Designing a minibinder for bacterial dUTP diphosphatase

A tryptophan on a helix marks one end of this site on bacterial dUTP diphosphatase, and a phenylalanine on a strand lies farther along, among polar and charged loops. The binder has 80 residues and meets the site with its second and third helices. Structures and outcomes alike come from computer prediction, not laboratory measurement.

Target sequence: MNDPIRITVEEPWLVPARQYPGDAGADLKAKEIAFIEPGECEVVGTGVAIAIPYGYAGLVFPRSGLATKEGLRLANCVGVIDHQYRDEIKVPLYNDSGQTRAVSRGERVAQLVILPIELPEFPVVDSLPPTDRGKGGFGSTGV

Starting binder: GPPTRAERQGMTPAQRNAAYKAELTALHAEYKAKDEAAVERYHNSPLSKRDALAQFDRDLDRIGAGFERDLNKINRKYSE

Computed backbone of the complex, before any changes:
Amino acid sequence: MNDPIRITVEEPWLVPARQYPGDAGADLKAKEIAFIEPGECEVVGTGVAIAIPYGYAGLVFPRSGLATKEGLRLANCVGVIDHQYRDEIKVPLYNDSGQTRAVSRGERVAQLVILPIELPEFPVVDSLPPTDRGKGGFGSTGV
Amino acid sequence: GPPTRAERQGMTPAQRNAAYKAELTALHAEYKAKDEAAVERYHNSPLSKRDALAQFDRDLDRIGAGFERDLNKINRKYSE
């Protein structure tokens, strides 16, 4: 899908942007300064809300430099922005270092990737069909 | 002013933590003021929209670099 996806932003400098054409991730920026004490999580606002189309998800991934340089990681590993979600995208930063860290206004704190998703049902069955790798059969010895 | 090295060395752990938090609070206030001034310059800029955003981005980068530098100094000072 290459149709535009509508967003709202609290200020023009908060518009997500890709560094290079064709990059998967669009940078999300901190809308204000935040301090993050050792071993604590701070939820950083991006000032962005997004209208994800049906059949897609927004995934909020970490930026590599933040983890390796500052010891800041996403507390939820990856954020999932569902089709129905219309609130501000927030980035929960966990400080895994031994020192107080900070993010500055406009600092890139995560990246947003838009992906198509499958929405299957999950019928429950008694056993799964065998494969060549799984030919050990059900019930091995039976005990 | 912030406490000297000799003053910090005479503090209990609780006093050092309080002094550390006070310096972080002061640093936050200083850089929040610089941030707000940059936002004001952006909103009042006589430049084109594109040029005003480019200048604002440079201002934020400069302010952010100073903030990181000054925070690192405080962290080093209180890591002794």

Each round alters the working design, the best so far, and is compared with it. All changes are to the binder.

1. What comes of changing aspartate 35 to asparagine and leucine 71 to glutamine? Asp35, on helix 2, forms a salt bridge with target Arg105, and Leu71, on helix 3, rests against target Arg101 and Ala102. Result: The variant is predicted to bind far worse, so the starting design stays. The binder cannot be reliably placed on the target. Losing either a charge or a nonpolar contact could be responsible.

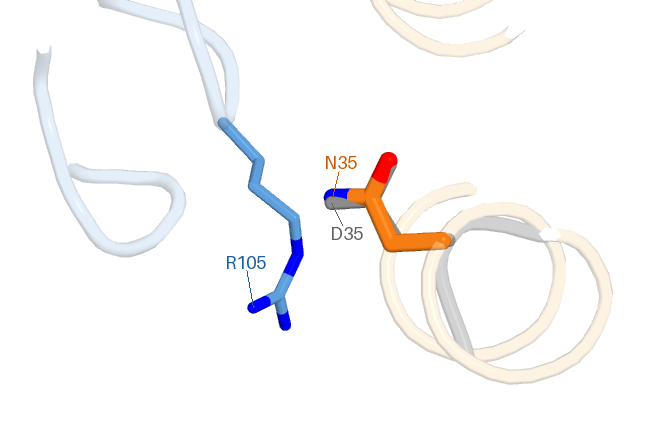
Aspartate 35 to asparagine, overlaid on the earlier pose near target Arg105, with the old side chain gray, the new one orange and the target blue. Each close-up shows one of several predicted models, with close polar atoms joined by dashes; the description keeps to bonds found in a majority of the models.

2. How does the binder fare with histidine 43 to serine and leucine 53 to glutamine? His43, on helix 2, hydrogen-bonds to target Glu11, while Leu53, on helix 3, touches target Pro12. Result: Predicted affinity is lower, and neither change is kept. No dependable binding arrangement emerges. Serine may be too short to reach Glu11, or glutamine too polar for the proline ring.

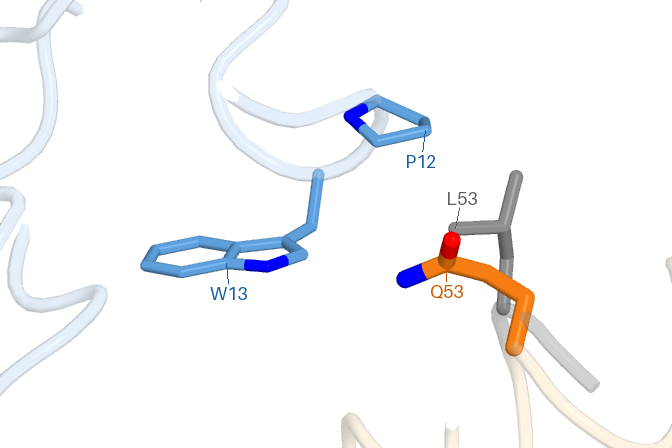
Leucine 53 to glutamine beside target Pro12 and Trp13.

3. What about leucine 53 to isoleucine with phenylalanine 56 to leucine? On helix 3, Leu53 meets target Pro12 and Phe56 meets target Trp13. Result: The pair comes out far ahead in the prediction and enters the working design. Ile53 touches both Pro12 and Trp13, and Leu56 stays against Trp13. Binder Asp57 gains a salt bridge to target Lys29, while target Arg105 loses its bridge to Asp35 and its packing with Val39 and Leu60. The new aliphatic pair may fit the tryptophan better, though neither change can be credited alone.

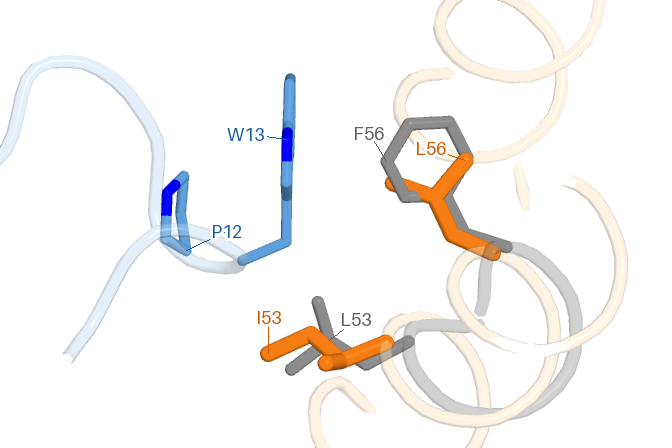
Leucine 53 to isoleucine and phenylalanine 56 to leucine, with target Pro12 and Trp13.

4. What does leucine 60 to valine do? Leu60, on helix 3, now only grazes target Trp13, Arg105 and Gly106. Result: Predicted affinity is about the same, and leucine stays. Val60 lies against Arg105 and the binder shifts. Its His28 and Tyr31 gain contacts with target Glu37 and Phe35 respectively, while Tyr20 and Lys21 lose their polar links and His28 leaves target Ile33. Gains and losses may cancel.

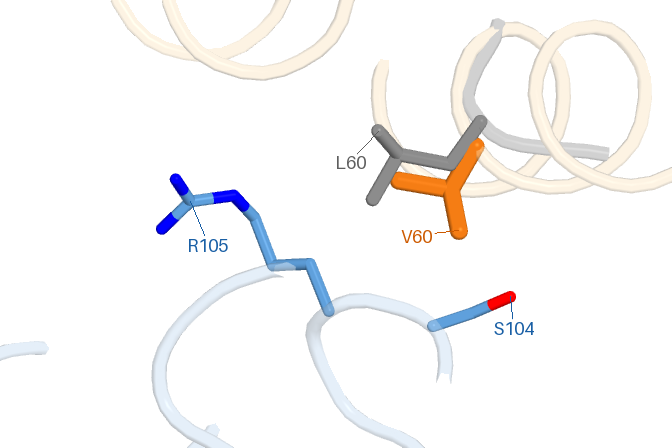
Leucine 60 to valine near target Ser104 and Arg105, with the old binder overlaid on the new pose.

5. What follows from phenylalanine 67 to histidine? Phe67, on helix 3, covers target Ile33, Phe35 and Ala102. Result: The variant scores far below the working design and is set aside. His67 keeps Ile33 and Phe35 and hydrogen-bonds to target Ser104, but loses Ala102. Among other adjustments, binder Lys32 comes near the similarly charged target Arg105. A polar ring probably suits this nonpolar patch poorly.

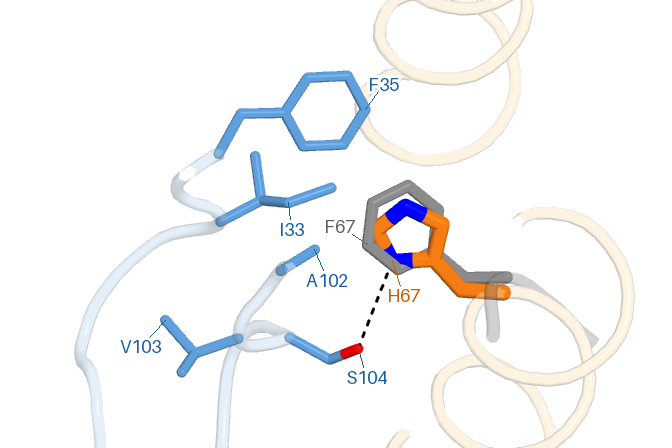
Phenylalanine 67 to histidine among target Ile33, Phe35, Ala102 and Ser104.

6. What happens with leucine 27 to methionine and tyrosine 31 to methionine? Both sit on helix 2, where Leu27 has no consistent target partner and Tyr31 just brushes target Ile33. Result: Predicted affinity decreases sharply, and both changes are dropped. The binder's placement becomes uncertain. The sparse original contacts do not explain so large a loss.

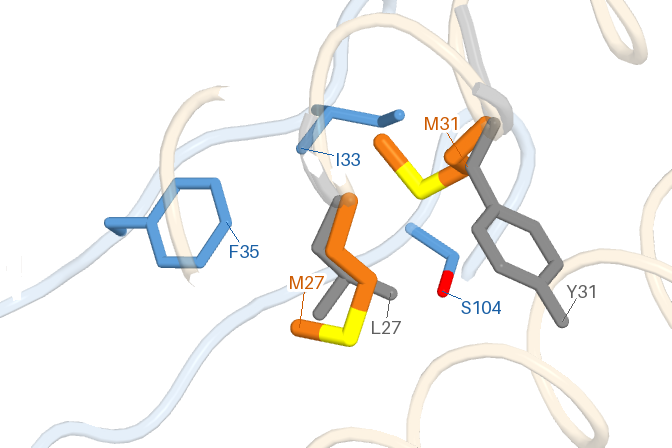
Leucine 27 and tyrosine 31, each to methionine, overlaid on the earlier pose by target Ile33, Phe35 and Ser104.

7. How does lysine 21 to asparagine compare? Lys21, on helix 2, forms a salt bridge with Glu37 in a target loop. Result: It comes out far behind in the prediction, so lysine stays. Asn21 makes no lasting target contact. Shorter and uncharged, it probably cannot replace lysine's attraction to the glutamate.

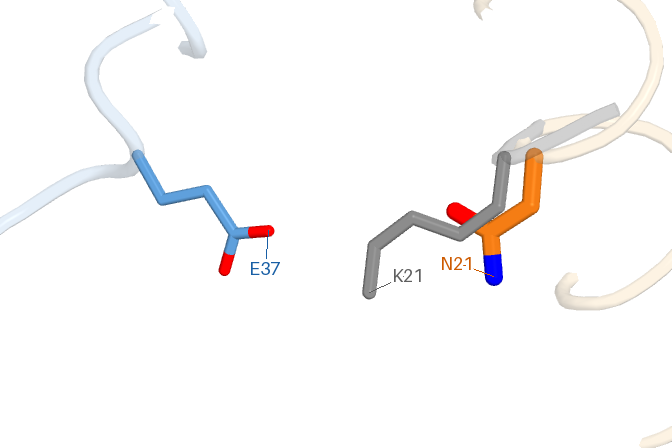
Lysine 21 to asparagine, with target Glu37.

8. What is the effect of leucine 71 to tyrosine? In the working design, Leu71 leans on Arg101 in a target strand. Result: The binder is predicted to bind much worse, and leucine is retained. There is no trustworthy pose from which to read new contacts. Tyrosine may be too bulky or too polar here, and the glutamine in round 1 was also polar, though it came with another change.

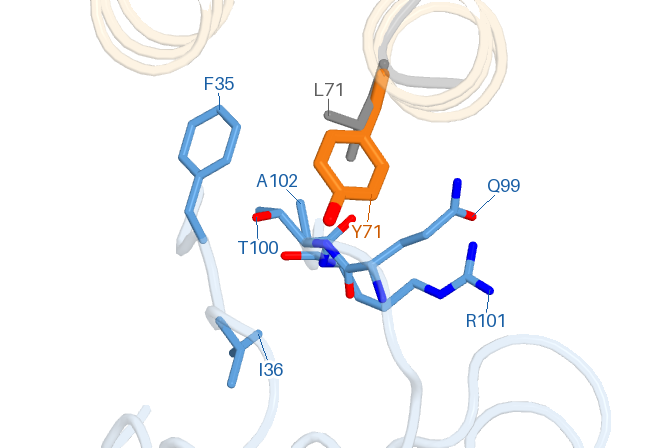
Leucine 71 to tyrosine, overlaid on the earlier pose near target Phe35, Thr100, Arg101 and Ala102.

9. What comes of histidine 28 to glutamate? His28, on helix 2, touches target Ile33 and Phe35. Result: Predicted affinity increases, and Glu28 joins the working design. It keeps only the Phe35 contact, and binder Leu71 now reaches that ring too. Packing around Phe35 may improve, but no salt bridge appears that would explain a preference for the charge.

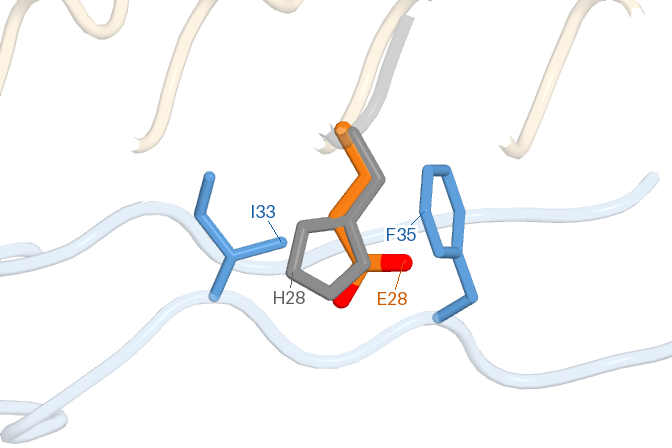
Histidine 28 to glutamate beside target Ile33 and Phe35.

10. What does asparagine 75 to threonine do? Asn75, on helix 3, lies against target Gln99 and hydrogen-bonds to the backbone of target Thr100. Result: Predicted affinity is far lower, so asparagine stays. Thr75 scarcely reaches Gln99 and lacks the backbone bond, and binder Tyr42 loses contact with target Trp13. Threonine's hydroxyl probably lacks the reach of the asparagine amide.

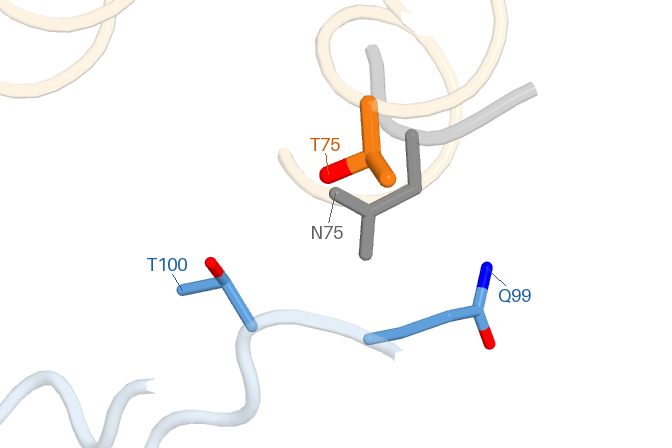
Asparagine 75 to threonine, with target Gln99 and Thr100.

11. What about leucine 24 to methionine with glutamate 28 to proline? Both helix 2 residues rest on target Phe35. Result: The pair scores far below the working design and is discarded. Pro28 still touches Phe35, but Met24 only skims target Thr100. The binder shifts, regaining the Asp35 bridge to target Arg105 while losing polar links to target Thr100 and Glu37 and Ile53's contact with target Pro12. Proline may distort the helix, although methionine could share the blame.

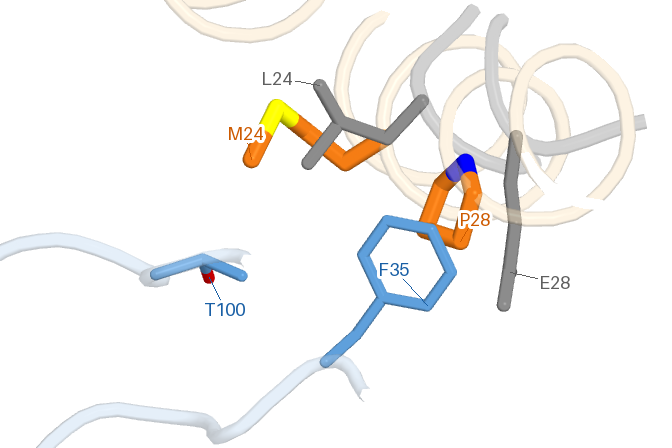
Leucine 24 to methionine and glutamate 28 to proline near target Phe35 and Thr100, with the old binder overlaid on the new pose.

12. How does phenylalanine 67 to leucine fare? Phe67 still sits over target Ile33, Phe35 and Ala102. Result: The variant is predicted to bind better and becomes the working design. Leu67 keeps those partners and adds target Ser104. Binder Leu24, Leu27 and Lys32 gain contacts with target Thr100, Phe35 and Ile33 respectively, while Leu71 leaves Phe35. Together with round 5, this suggests that the patch prefers a nonpolar side chain, and that a smaller one lets helix 2 settle closer.

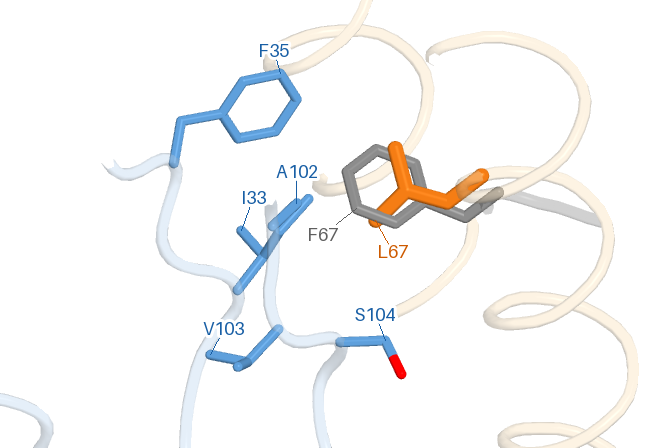
Phenylalanine 67 to leucine among target Ile33, Phe35, Ala102 and Ser104.

13. What follows from aspartate 35 to tryptophan? Asp35 now touches target Arg105 without a salt bridge. Result: Predicted affinity decreases greatly, and aspartate stays. Trp35 spreads across target Ile33, Ser104 and Arg105, but binder Leu24 and Lys32 lose their recent contacts, and His43 loses its hydrogen bond to target Glu11. The large ring may disturb the seating of helix 2, and removing a negative charge near arginine may also cost something.

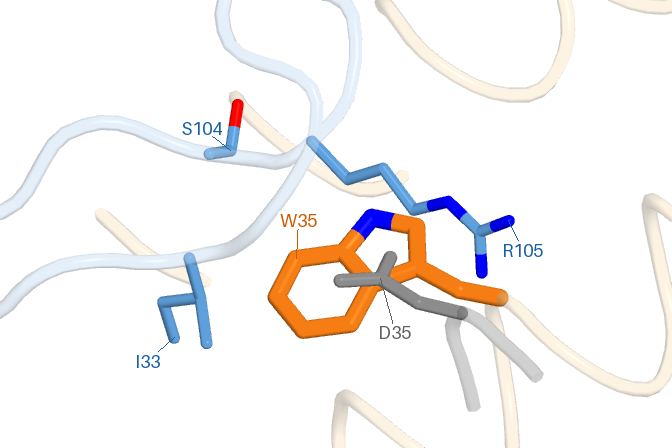
Aspartate 35 to tryptophan, with target Ile33, Ser104 and Arg105.

14. What is the effect of aspartate 57 to serine? Asp57, on helix 3, forms a salt bridge with target Lys29. Result: The two designs come out about level in the prediction, and aspartate is retained. Ser57 has no stable target contact. The bridge seems to add little, perhaps because water competes for both charges.

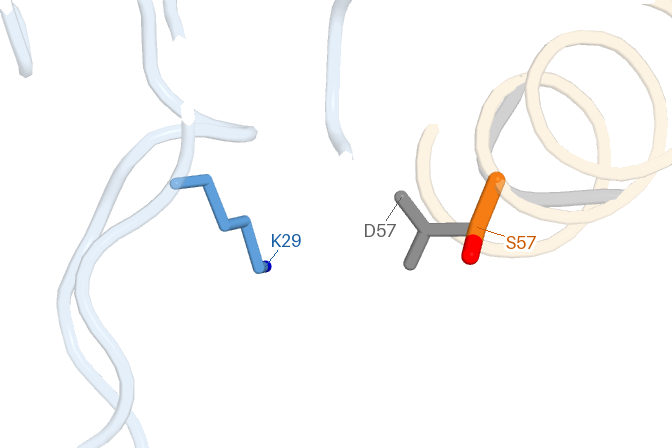
Aspartate 57 to serine, with target Lys29.

15. What happens with glutamate 28 to isoleucine? Glu28 lies against target Phe35. Result: The variant comes out behind in the prediction and is not kept. Ile28 touches target Ile33 as well as Phe35, so lost contact is no explanation. Its branching close to the backbone may suit the helix less well.

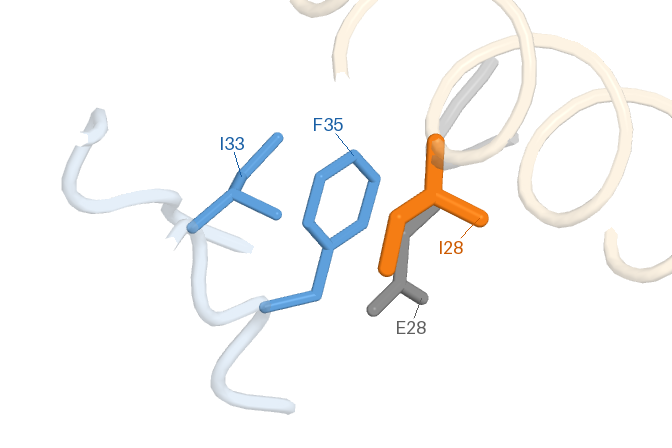
Glutamate 28 to isoleucine beside target Ile33 and Phe35.

16. How does glutamate 28 to tyrosine compare? Glu28's partner is again target Phe35. Result: Predicted affinity is roughly unchanged, so glutamate stays. Tyr28 touches target Ile33 and Phe35, as isoleucine did. Binder Ser79 gains a hydrogen bond to target Gln99, which may be offset by repulsion as Lys32 approaches target Arg105.

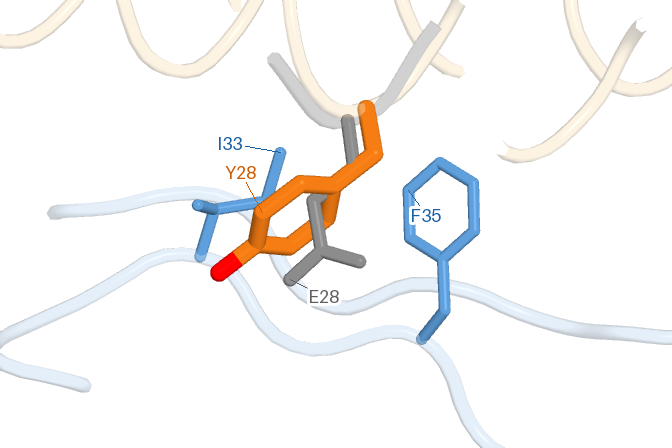
Glutamate 28 to tyrosine beside target Ile33 and Phe35.

17. What does tyrosine 20 to asparagine do? Tyr20, on helix 2, hydrogen-bonds to target Thr100. Result: The variant scores about even with the working design, which keeps its tyrosine. Asn20 finds no regular partner on the target, suggesting that this hydrogen bond contributes little.

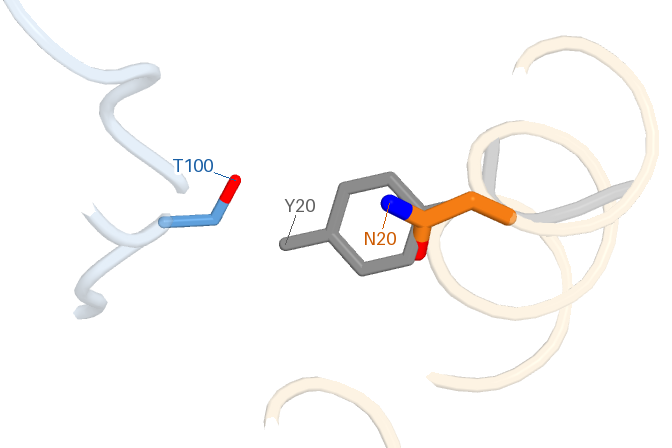
Tyrosine 20 to asparagine, with target Thr100.

18. What comes of glutamate 36 to aspartate? Glu36, on helix 2, makes only glancing contact with target Arg105. Result: The variant is predicted to bind about as well, and glutamate stays. Asp36 forms a salt bridge with Arg105. Any benefit may be balanced by aspartate's weaker tendency to form a helix.

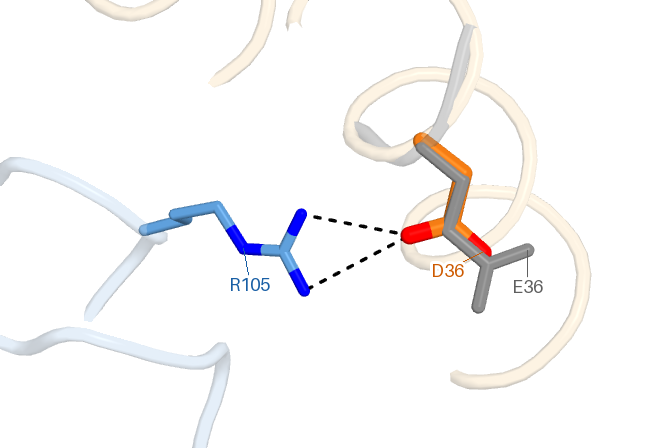
Glutamate 36 to aspartate, with target Arg105.

The best design overall is the one from round 12, which is predicted to bind far better than the start and has a confidently modelled interface. It carries histidine 28 to glutamate, leucine 53 to isoleucine, phenylalanine 56 to leucine and phenylalanine 67 to leucine.

Final binder: GPPTRAERQGMTPAQRNAAYKAELTALEAEYKAKDEAAVERYHNSPLSKRDAIAQLDRDLDRIGAGLERDLNKINRKYSE

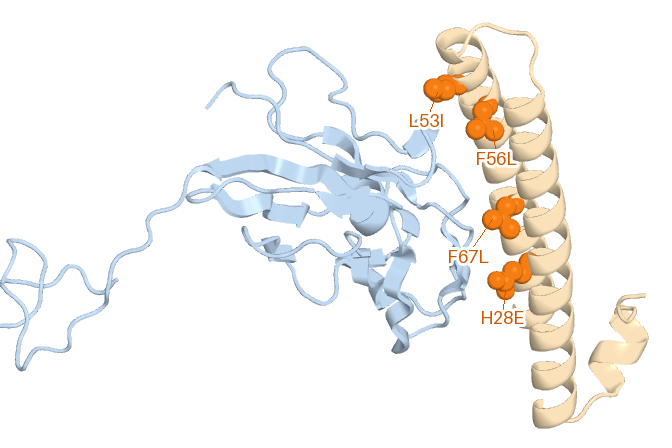
The whole final complex, with the target pale blue, the binder pale orange and the side chains that differ from the start as orange spheres.

For this target, the predictions favor medium-sized aliphatic side chains on both nonpolar patches: binder Ile53 and Leu56 together at target Pro12 and Trp13, and binder Leu67 over target Ile33, Phe35 and Ala102, with Leu71 alongside. At binder position 28, glutamate and tyrosine do about equally well, while histidine and isoleucine each trail glutamate.

Among polar contacts, the predictions favor a long, positive side chain at binder position 21 for target Glu37 and an amide at 75 for the backbone of target Thr100. The links made by binder Tyr20 and Asp57 each appear dispensable, and a new bridge to target Arg105 brings no clear gain.

They disfavor histidine at binder position 67 and large aromatic rings at 35 and 71. They also disfavor the paired changes that put neutral polar residues at 35 and 71 or at 43 and 53, methionines at 27 and 31, or methionine at 24 with proline at 28. Added contacts alone are a poor guide to predicted affinity, which seems to depend more on how well each side chain's size and polarity match its patch.